# Fitting an antibody to a charged helical surface

How does an antibody grip a surface where positive, negative and oily side chains sit side by side? That was the problem posed by a DUF7344 domain-containing protein from Natranaeroarchaeum. Its largely helical site mixed arginines and glutamates with leucines, so a group that suited one residue risked offending its neighbor.

Target sequence: MTTNTPSDSATAPPEELFGAVASEPRQVALRAIAATEDRPIELEHLAERVAGELHVGGATMTEAERVRIALHHNHLPKLEESGLIRYDEDGKTVDVAGNGLDRRVLELIEPTGMAD

Starting antibody Fv: VH: EVQLQESGPSLVKPSQTLSLTCSVTGDSKYVLFFSWIRKFPGNKLEYMGYIKINGDANYHPSLKSRISITRDTSKNQYYLQLNSVTTEDTATYYCARGLTDYWGQGTSVTVSS VL: DIVLTQSPATLSVTPGDSVSLSCRASQSVEIFLHWYQQKSHESPRLLIKYINMRASGIPSRFSGSGSGTDFTLSINSVETEDFGMYFCQQDYSDILTFGGGTKLEIK

The two are predicted to dock like this:
Amino acid sequence: MTTNTPSDSATAPPEELFGAVASEPRQVALRAIAATEDRPIELEHLAERVAGELHVGGATMTEAERVRIALHHNHLPKLEESGLIRYDEDGKTVDVAGNGLDRRVLELIEPTGMAD
Amino acid sequence: EVQLQESGPSLVKPSQTLSLTCSVTGDSKYVLFFSWIRKFPGNKLEYMGYIKINGDANYHPSLKSRISITRDTSKNQYYLQLNSVTTEDTATYYCARGLTDYWGQGTSVTVSS
Amino acid sequence: DIVLTQSPATLSVTPGDSVSLSCRASQSVEIFLHWYQQKSHESPRLLIKYINMRASGIPSRFSGSGSGTDFTLSINSVETEDFGMYFCQQDYSDILTFGGGTKLEIK
């Protein structure tokens, strides 16, 4: 199936997008969300994936717990405010907001092409 | 370092289907979206389309009736099919990841009787 | 489709010269304008993204400027490895398009 959204689709202003994805943990979280087929995503599962990517050689349980706390209190609320995800705080689940992970956002969060 | 390599036939007859494969290697597990671009004789570039990590593809309207971009995530491969080719489809075909900051080397395809 | 018009089509210079390449969009593309270099027998290489952000590994002699519909790629003190084709590209629209290119060649 091909879909083609017209160029006038709503997209966050560039400054707002850069702010939302300025943080490495938020970029890693968005990449993990984009790559996950089973949605909505449980916070604990997301935290394990994010911590694993942030820590070369794998993450300890303590590192995963710190990531989970930061996602819950800081990063997921900020990503939701920017319209990129939906976070059910009571259910501890994450999903993609409507047009939250469009091509332009995916371009910004690719793991390479940044400064050496 | 991410590396991309196109493969497929270098000669295709008119009315046939052109099928190309892009193989991705390197340290990235997340290919968030992936593009096919071609360069015609005369140095004109055409963005043919892209496929997102969720499988949704988007195509240039002039190609929409005869193009297909697909993927196999287990093989980390991306595919281009272009049906009913003519000599005007003679070009160098590139695959590219993301904001096209990683390009394959390109594969030259000639459409000729 | 958003048409990107590049000028001049060919620019002949001596190494050491400074040059500017123009890209004009048929409608505003906001900041979604990027520049690529393609040398003979090589794949395109991203130079500048989002008008003025140099891609990784790109020398500081390359810079970009402009807004909306009018964009410029500047090369300060051209070096021999800089000769080749230069393309602008917009991704404001989901129908991504390239400019026709400017060939930078040795005088």

Residues are numbered sequentially along each chain, rather than by an antibody convention. Nobody measured binding here; every structure and outcome was a computational prediction.

## 1. Light-chain F32A

We began in CDR-L1, where light-chain Phe32 lay against the target's Arg104, and F32A cut it back to a methyl group. Predicted binding was weaker than for the starting design, and no reliable binding arrangement emerged. An aromatic ring offers arginine a broad face to rest on, which alanine presumably could not replace.

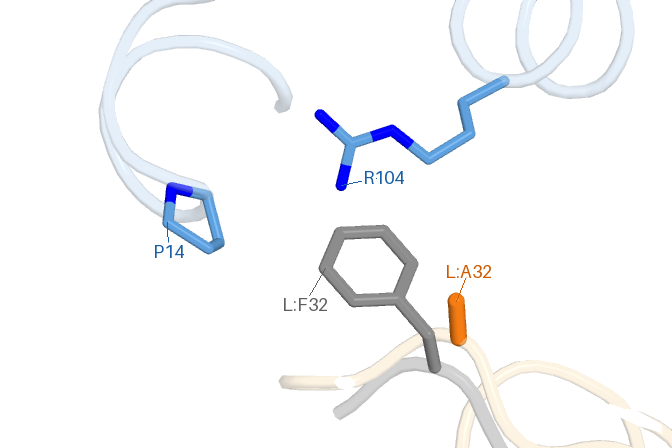
Light-chain F32A near target Pro14 and Arg104, with the old side chain gray, the new one orange and target residues blue. The close-ups each come from a single predicted structure, whose polar contacts are dashed; only those that persist from model to model count as bonds in the text.

## 2. Light-chain D91E

Light-chain Asp91, in CDR-L3, made a salt bridge and a backbone hydrogen bond with target Arg103, while sitting near the like charge of Glu107. D91E added one methylene. The variant scored far below the starting design, and its placement was uncertain. Perhaps the longer acid was awkward to accommodate between opposite charges in this setting.

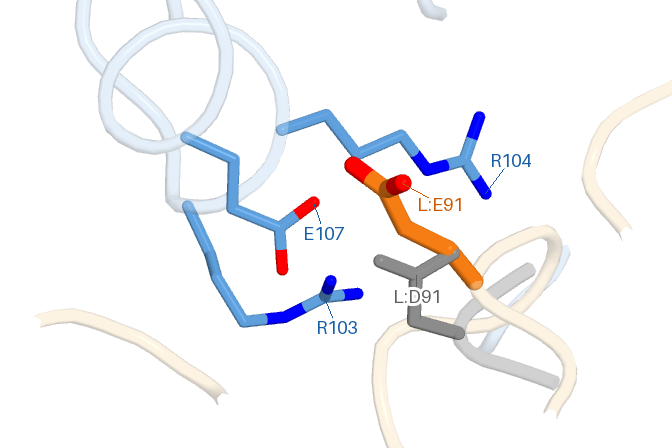
Light-chain D91E laid onto the earlier design's pose, with target Arg103, Arg104 and Glu107.

## 3. Heavy-chain K52L

In CDR-H2, heavy-chain Lys52 rested on target Leu106. With K52L, predicted affinity was higher, and this became the best design so far.

Leu52 reached both Leu106 and Arg103. Removing a positive charge near arginine, while supplying hydrocarbon for leucine, was a plausible benefit. The neighbors adjusted too: heavy-chain Phe33 left Leu106 and gained a backbone hydrogen bond to target Glu110, and light-chain Asp91 lost its salt bridge.

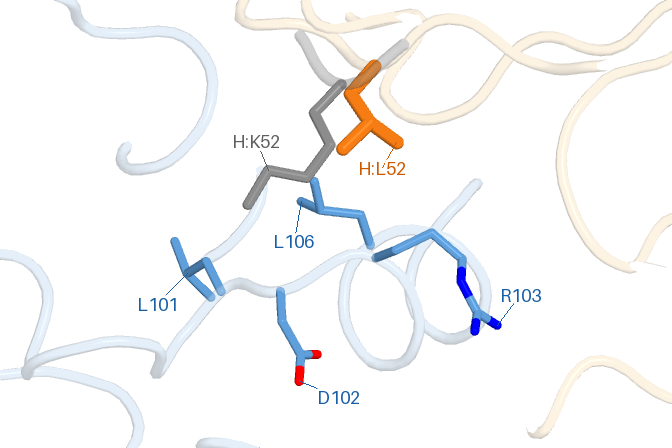
Heavy-chain K52L with target Leu101, Asp102, Arg103 and Leu106.

## 4. Heavy-chain Y50F

Nearby, heavy-chain Tyr50 leaned on target Arg103, and Y50F removed only its hydroxyl. The mutation was expected to hurt relative to the K52L design. Yet phenylalanine still met Arg103, so the contacts left the decline unexplained.

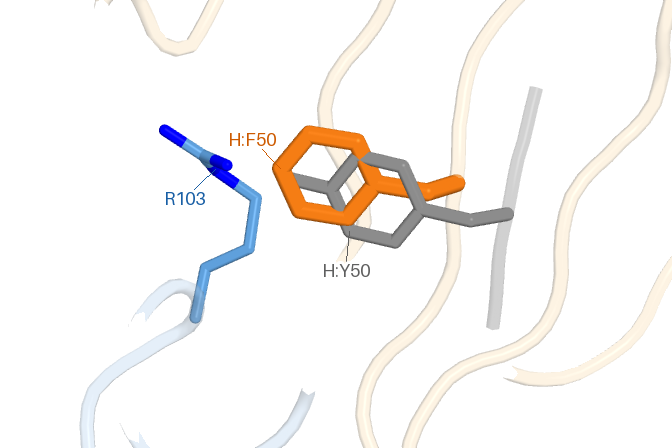
Heavy-chain Y50F beside target Arg103.

## 5. Heavy-chain L32R with light-chain K49E/L96Q

Heavy-chain Leu32, in CDR-H1, nestled among target Arg31, Leu106, Ile109 and Glu110. Light-chain Lys49, a framework residue, touched target Met114, while light-chain Leu96 grazed Arg103 and Glu107. This variant combined heavy-chain L32R with light-chain K49E/L96Q.

Predicted binding was much weaker than for the best design so far, with no dependable pose. Arginine in a partly oily niche beside another arginine was a reasonable suspect, but the three mutations could not be judged separately.

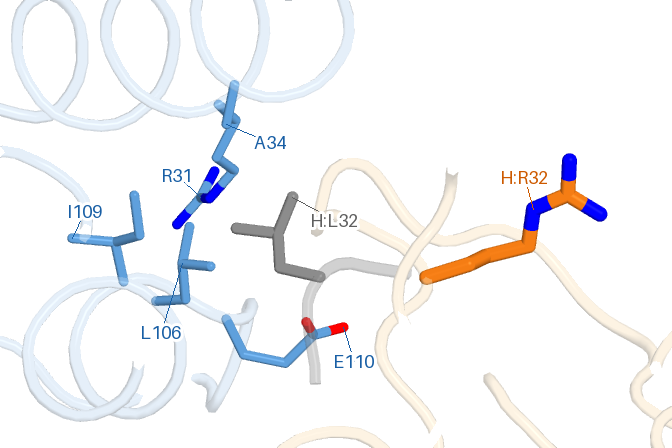
Heavy-chain L32R laid onto the earlier design's pose, with target Arg31, Ala34, Leu106, Ile109 and Glu110.

## 6. Heavy-chain L32G

What about that same heavy-chain leucine on its own? L32G removed the side chain that spanned target Arg31, Leu106, Ile109 and Glu110. It scored below the K52L design.

Glycine only brushed Leu106, and the antibody shifted, with heavy-chain Tyr30 leaving target Arg31, Ala35 and Glu53 for Glu110. Light-chain Asp91 recovered its salt bridge, but that did not compensate. Leucine's nonpolar bulk probably helped seat the whole loop.

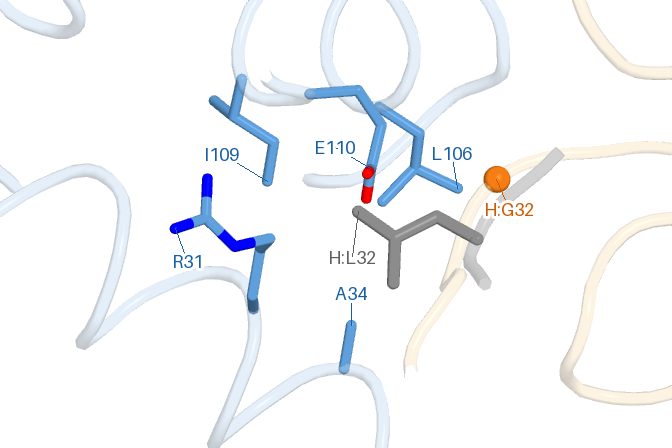
Heavy-chain L32G with target Arg31, Ala34, Leu106, Ile109 and Glu110.

## 7. Heavy-chain K29R/V31R with light-chain K49Y

In CDR-H1, heavy-chain Lys29 and Val31 lightly touched target Glu53 and Glu110, respectively. K29R/V31R came together with light-chain K49Y, at the Met114 contact. Predicted affinity was far lower than for the best design so far.

Heavy-chain Arg29 did form a salt bridge with Glu53, but heavy-chain Arg31 only skimmed Glu110, and light-chain Tyr49 found no lasting partner. Losing the Met114 contact may have contributed. A new salt bridge, you see, did not guarantee a better score.

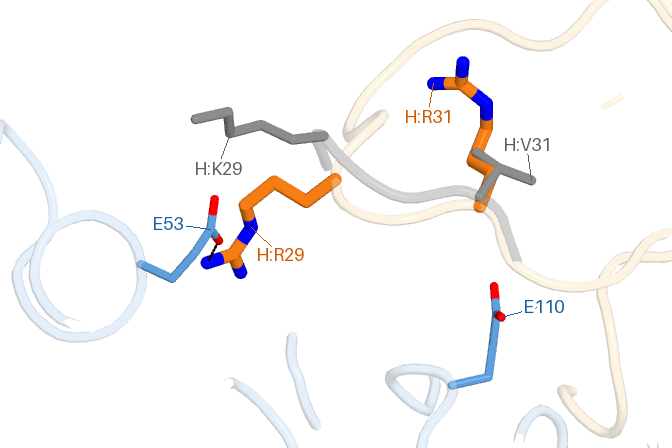
Heavy-chain K29R/V31R with target Glu53 and Glu110.

## 8. Light-chain K49S

Next, K49S alone shortened the light-chain lysine that lay on target Met114. This was expected to hurt badly relative to the K52L design, and the antibody could not be placed with confidence. Glutamate, tyrosine and serine had now all appeared here in variants that fell sharply, though only serine was tested alone. Lysine's flexible reach, its charge, or both seemed to matter.

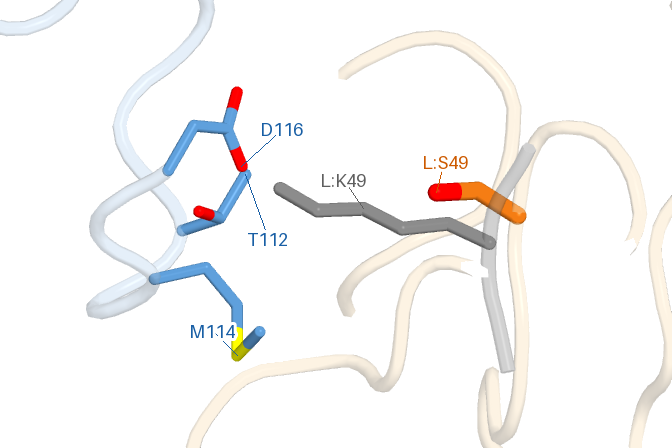
Light-chain K49S laid onto the earlier design's pose, with target Thr112, Met114 and Asp116.

## 9. Heavy-chain F33V

Heavy-chain Phe33, in CDR-H1, pressed against target Arg103 and Glu107, with a backbone hydrogen bond to Glu110. F33V scored above the K52L design and was carried forward.

Valine gave up that hydrogen bond but kept Arg103 and Glu107 and added Leu106, while light-chain Asp91 regained its salt bridge to Arg103. A compact, branched group apparently fitted this stretch of helix more comfortably than a ring.

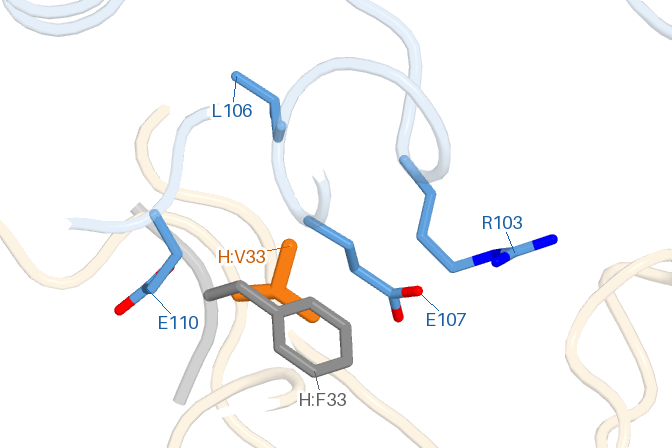
Heavy-chain F33V with target Arg103, Leu106, Glu107 and Glu110.

## 10. Heavy-chain T100S with light-chain D91E/D94R

Heavy-chain Thr100, in CDR-H3, touched target Glu110, and light-chain Asp91 and Asp94 both paired with target Arg103. With heavy-chain T100S and light-chain D91E/D94R, predicted binding was weaker than for the K52L/F33V design.

Ser100 had no stable contact. Glu91 preserved the aspartate's interactions this time, including the proximity to Glu107, whereas Arg94 abandoned Arg103 for target Pro6 and Asp8. Reversing that charge likely cost something, although its share was not isolated.

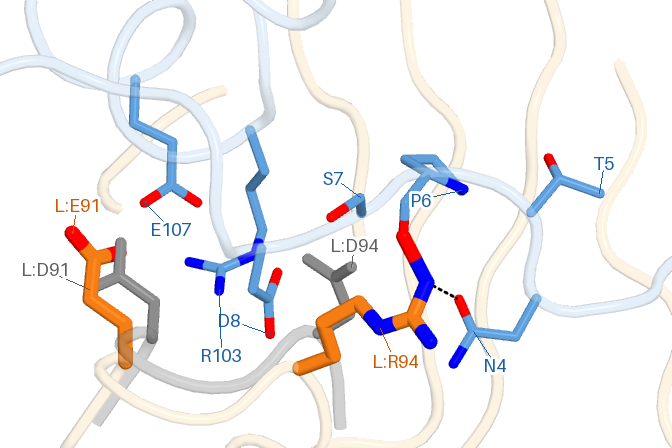
Light-chain D91E/D94R with target residues including Pro6, Asp8, Arg103 and Glu107.

## 11. Light-chain S56R/D91S/Y92N

Light-chain Ser56, in CDR-L2, had no regular partner. Asp91 still sat between target Arg103 and Glu107, and Tyr92 lay on Arg104 and made a backbone hydrogen bond with it. S56R/D91S/Y92N gave higher predicted affinity and replaced K52L/F33V as the best design so far, keeping both heavy-chain mutations.

Ser91 retained the backbone hydrogen bond to Arg103, lost the salt bridge and hydrogen-bonded to Glu107. Asn92 hydrogen-bonded to Arg104, which also gained a salt bridge from light-chain Glu30. Arg56 just brushed target Gly113 and Met114. Turning repulsion into a hydrogen bond was an appealing explanation, but the credit belonged to the set.

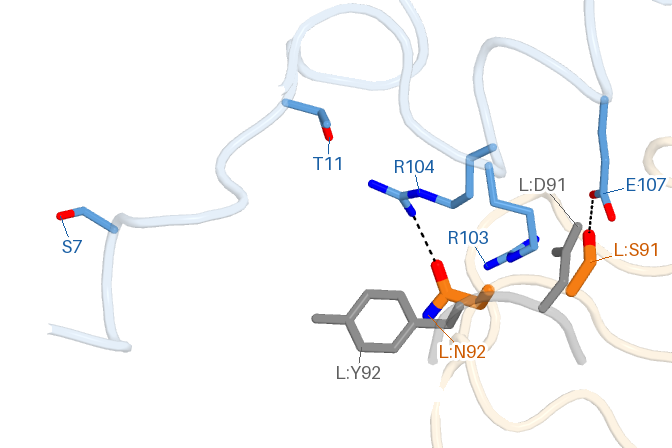
Light-chain D91S/Y92N with target residues including Arg103, Arg104 and Glu107.

## 12. Light-chain I31W/F32W/D94E

Light-chain Ile31 covered target Pro14 and Phe18, Phe32 met Arg104, and Asp94 paired with Arg103. I31W/F32W/D94E enlarged all three. Predicted binding was about the same as for the best design so far, so the variant was not adopted.

Each replacement kept its partners, and Trp32 also reached target Leu17. However, the light chain lost its Glu30 salt bridge and Ser91's hydrogen bond to Glu107. Gains and losses may have cancelled.

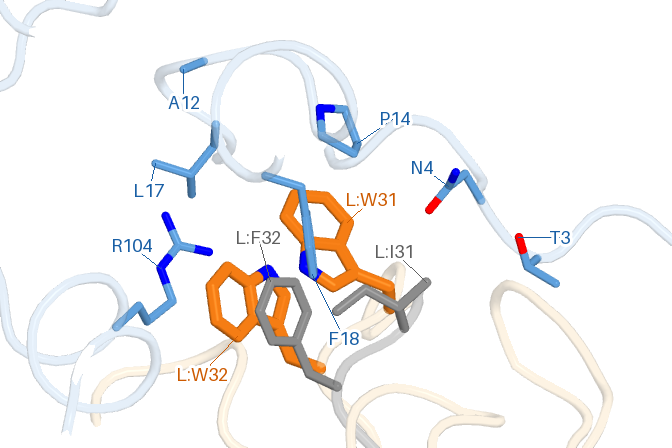
Light-chain I31W/F32W with target residues including Pro14, Leu17, Phe18 and Arg104.

## 13. Heavy-chain G98S

Heavy-chain Gly98, in CDR-H3, made no consistent contact with the target. G98S scored roughly level with the best design so far, and glycine stayed. The new serine hydrogen-bonded to target Glu107, while light-chain Ser91 stopped doing so. One donor seemingly just replaced another, and an added hydrogen bond from light-chain Tyr50 to the target's Leu108 backbone brought no clear gain.

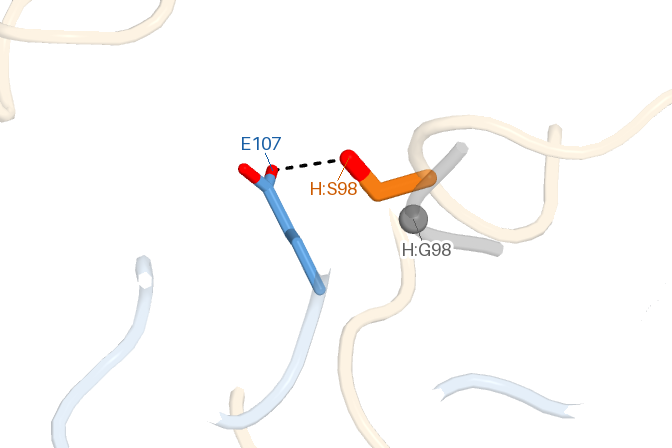
Heavy-chain G98S beside target Glu107.

## 14. Light-chain E30Y

Light-chain Glu30, in CDR-L1, touched target Pro14 and formed a salt bridge with Arg104. E30Y left predicted affinity essentially unchanged from the best design so far and was set aside. Tyrosine held neither contact, and light-chain Ser91 lost its bond to Glu107. These interactions evidently counted for less than their appearance suggested.

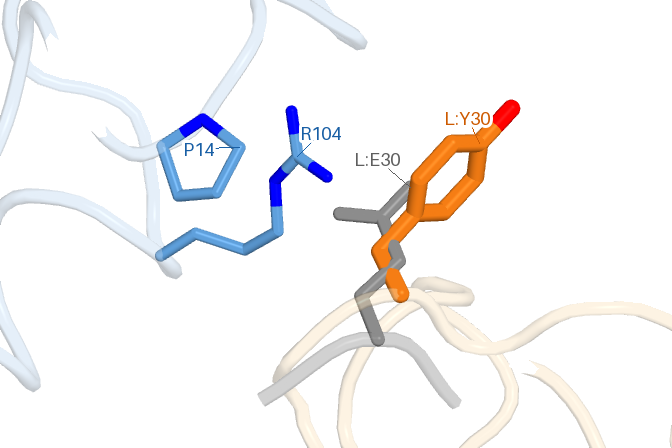
Light-chain E30Y with target Pro14 and Arg104.

## 15. Heavy-chain R97D

Heavy-chain Arg97, in CDR-H3, formed a salt bridge with target Glu110, and R97D reversed its charge. The variant scored far below the best design so far and yielded no trustworthy pose. Aspartate probably exchanged attraction for repulsion, besides losing arginine's reach.

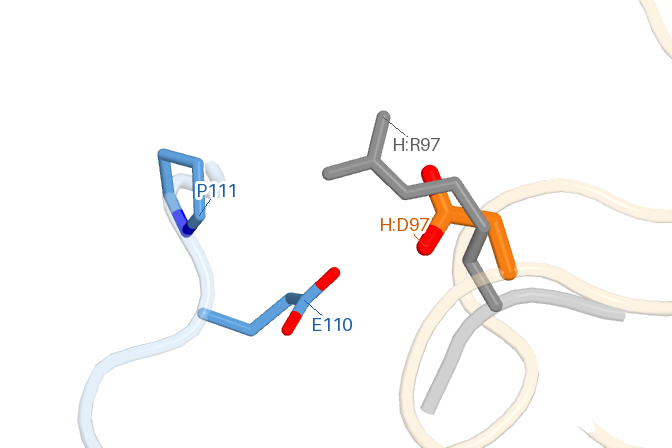
Heavy-chain R97D laid onto the earlier design's pose, with target Glu110 and Pro111.

## What this target wanted

The best design overall was variant 11, carrying heavy-chain F33V/K52L and light-chain S56R/D91S/Y92N. It scored far above the start, with a confidently predicted interface.

Final sequence: VH: EVQLQESGPSLVKPSQTLSLTCSVTGDSKYVLVFSWIRKFPGNKLEYMGYILINGDANYHPSLKSRISITRDTSKNQYYLQLNSVTTEDTATYYCARGLTDYWGQGTSVTVSS VL: DIVLTQSPATLSVTPGDSVSLSCRASQSVEIFLHWYQQKSHESPRLLIKYINMRARGIPSRFSGSGSGTDFTLSINSVETEDFGMYFCQQSNSDILTFGGGTKLEIK

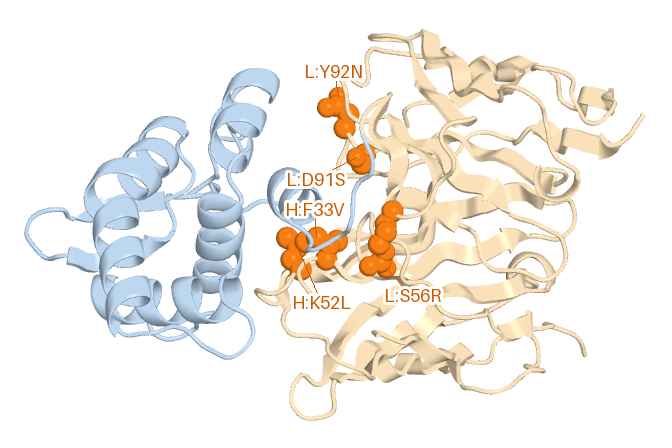
The final complex, with the target pale blue, the antibody pale orange and side chains that differ from the start as orange spheres.

The interface centered on the target's helix from Arg103 to Ile109, and on Glu110 just beyond. On the heavy chain, the predictions favored aliphatic side chains around target Leu106: leucine at 32 and 52, and a compact valine at 33. They also favored tyrosine at 50 against Arg103, and arginine at 97 opposite Glu110.

On the light chain, they favored an aromatic ring at 32 against Arg104 and lysine at 49 by Met114. With less certainty, because these mutations came in groups, they supported an acid at 94 for Arg103 and small, neutral hydrogen-bonding residues at 91 and 92.

The changes to avoid, by these predictions, were stripping the side chains at heavy-chain 32 or light-chain 32, replacing light-chain Lys49, lengthening the acid at light-chain 91, and putting a negative charge at heavy-chain 97. Extra bulk or another hydrogen bond did not by itself promise stronger predicted binding.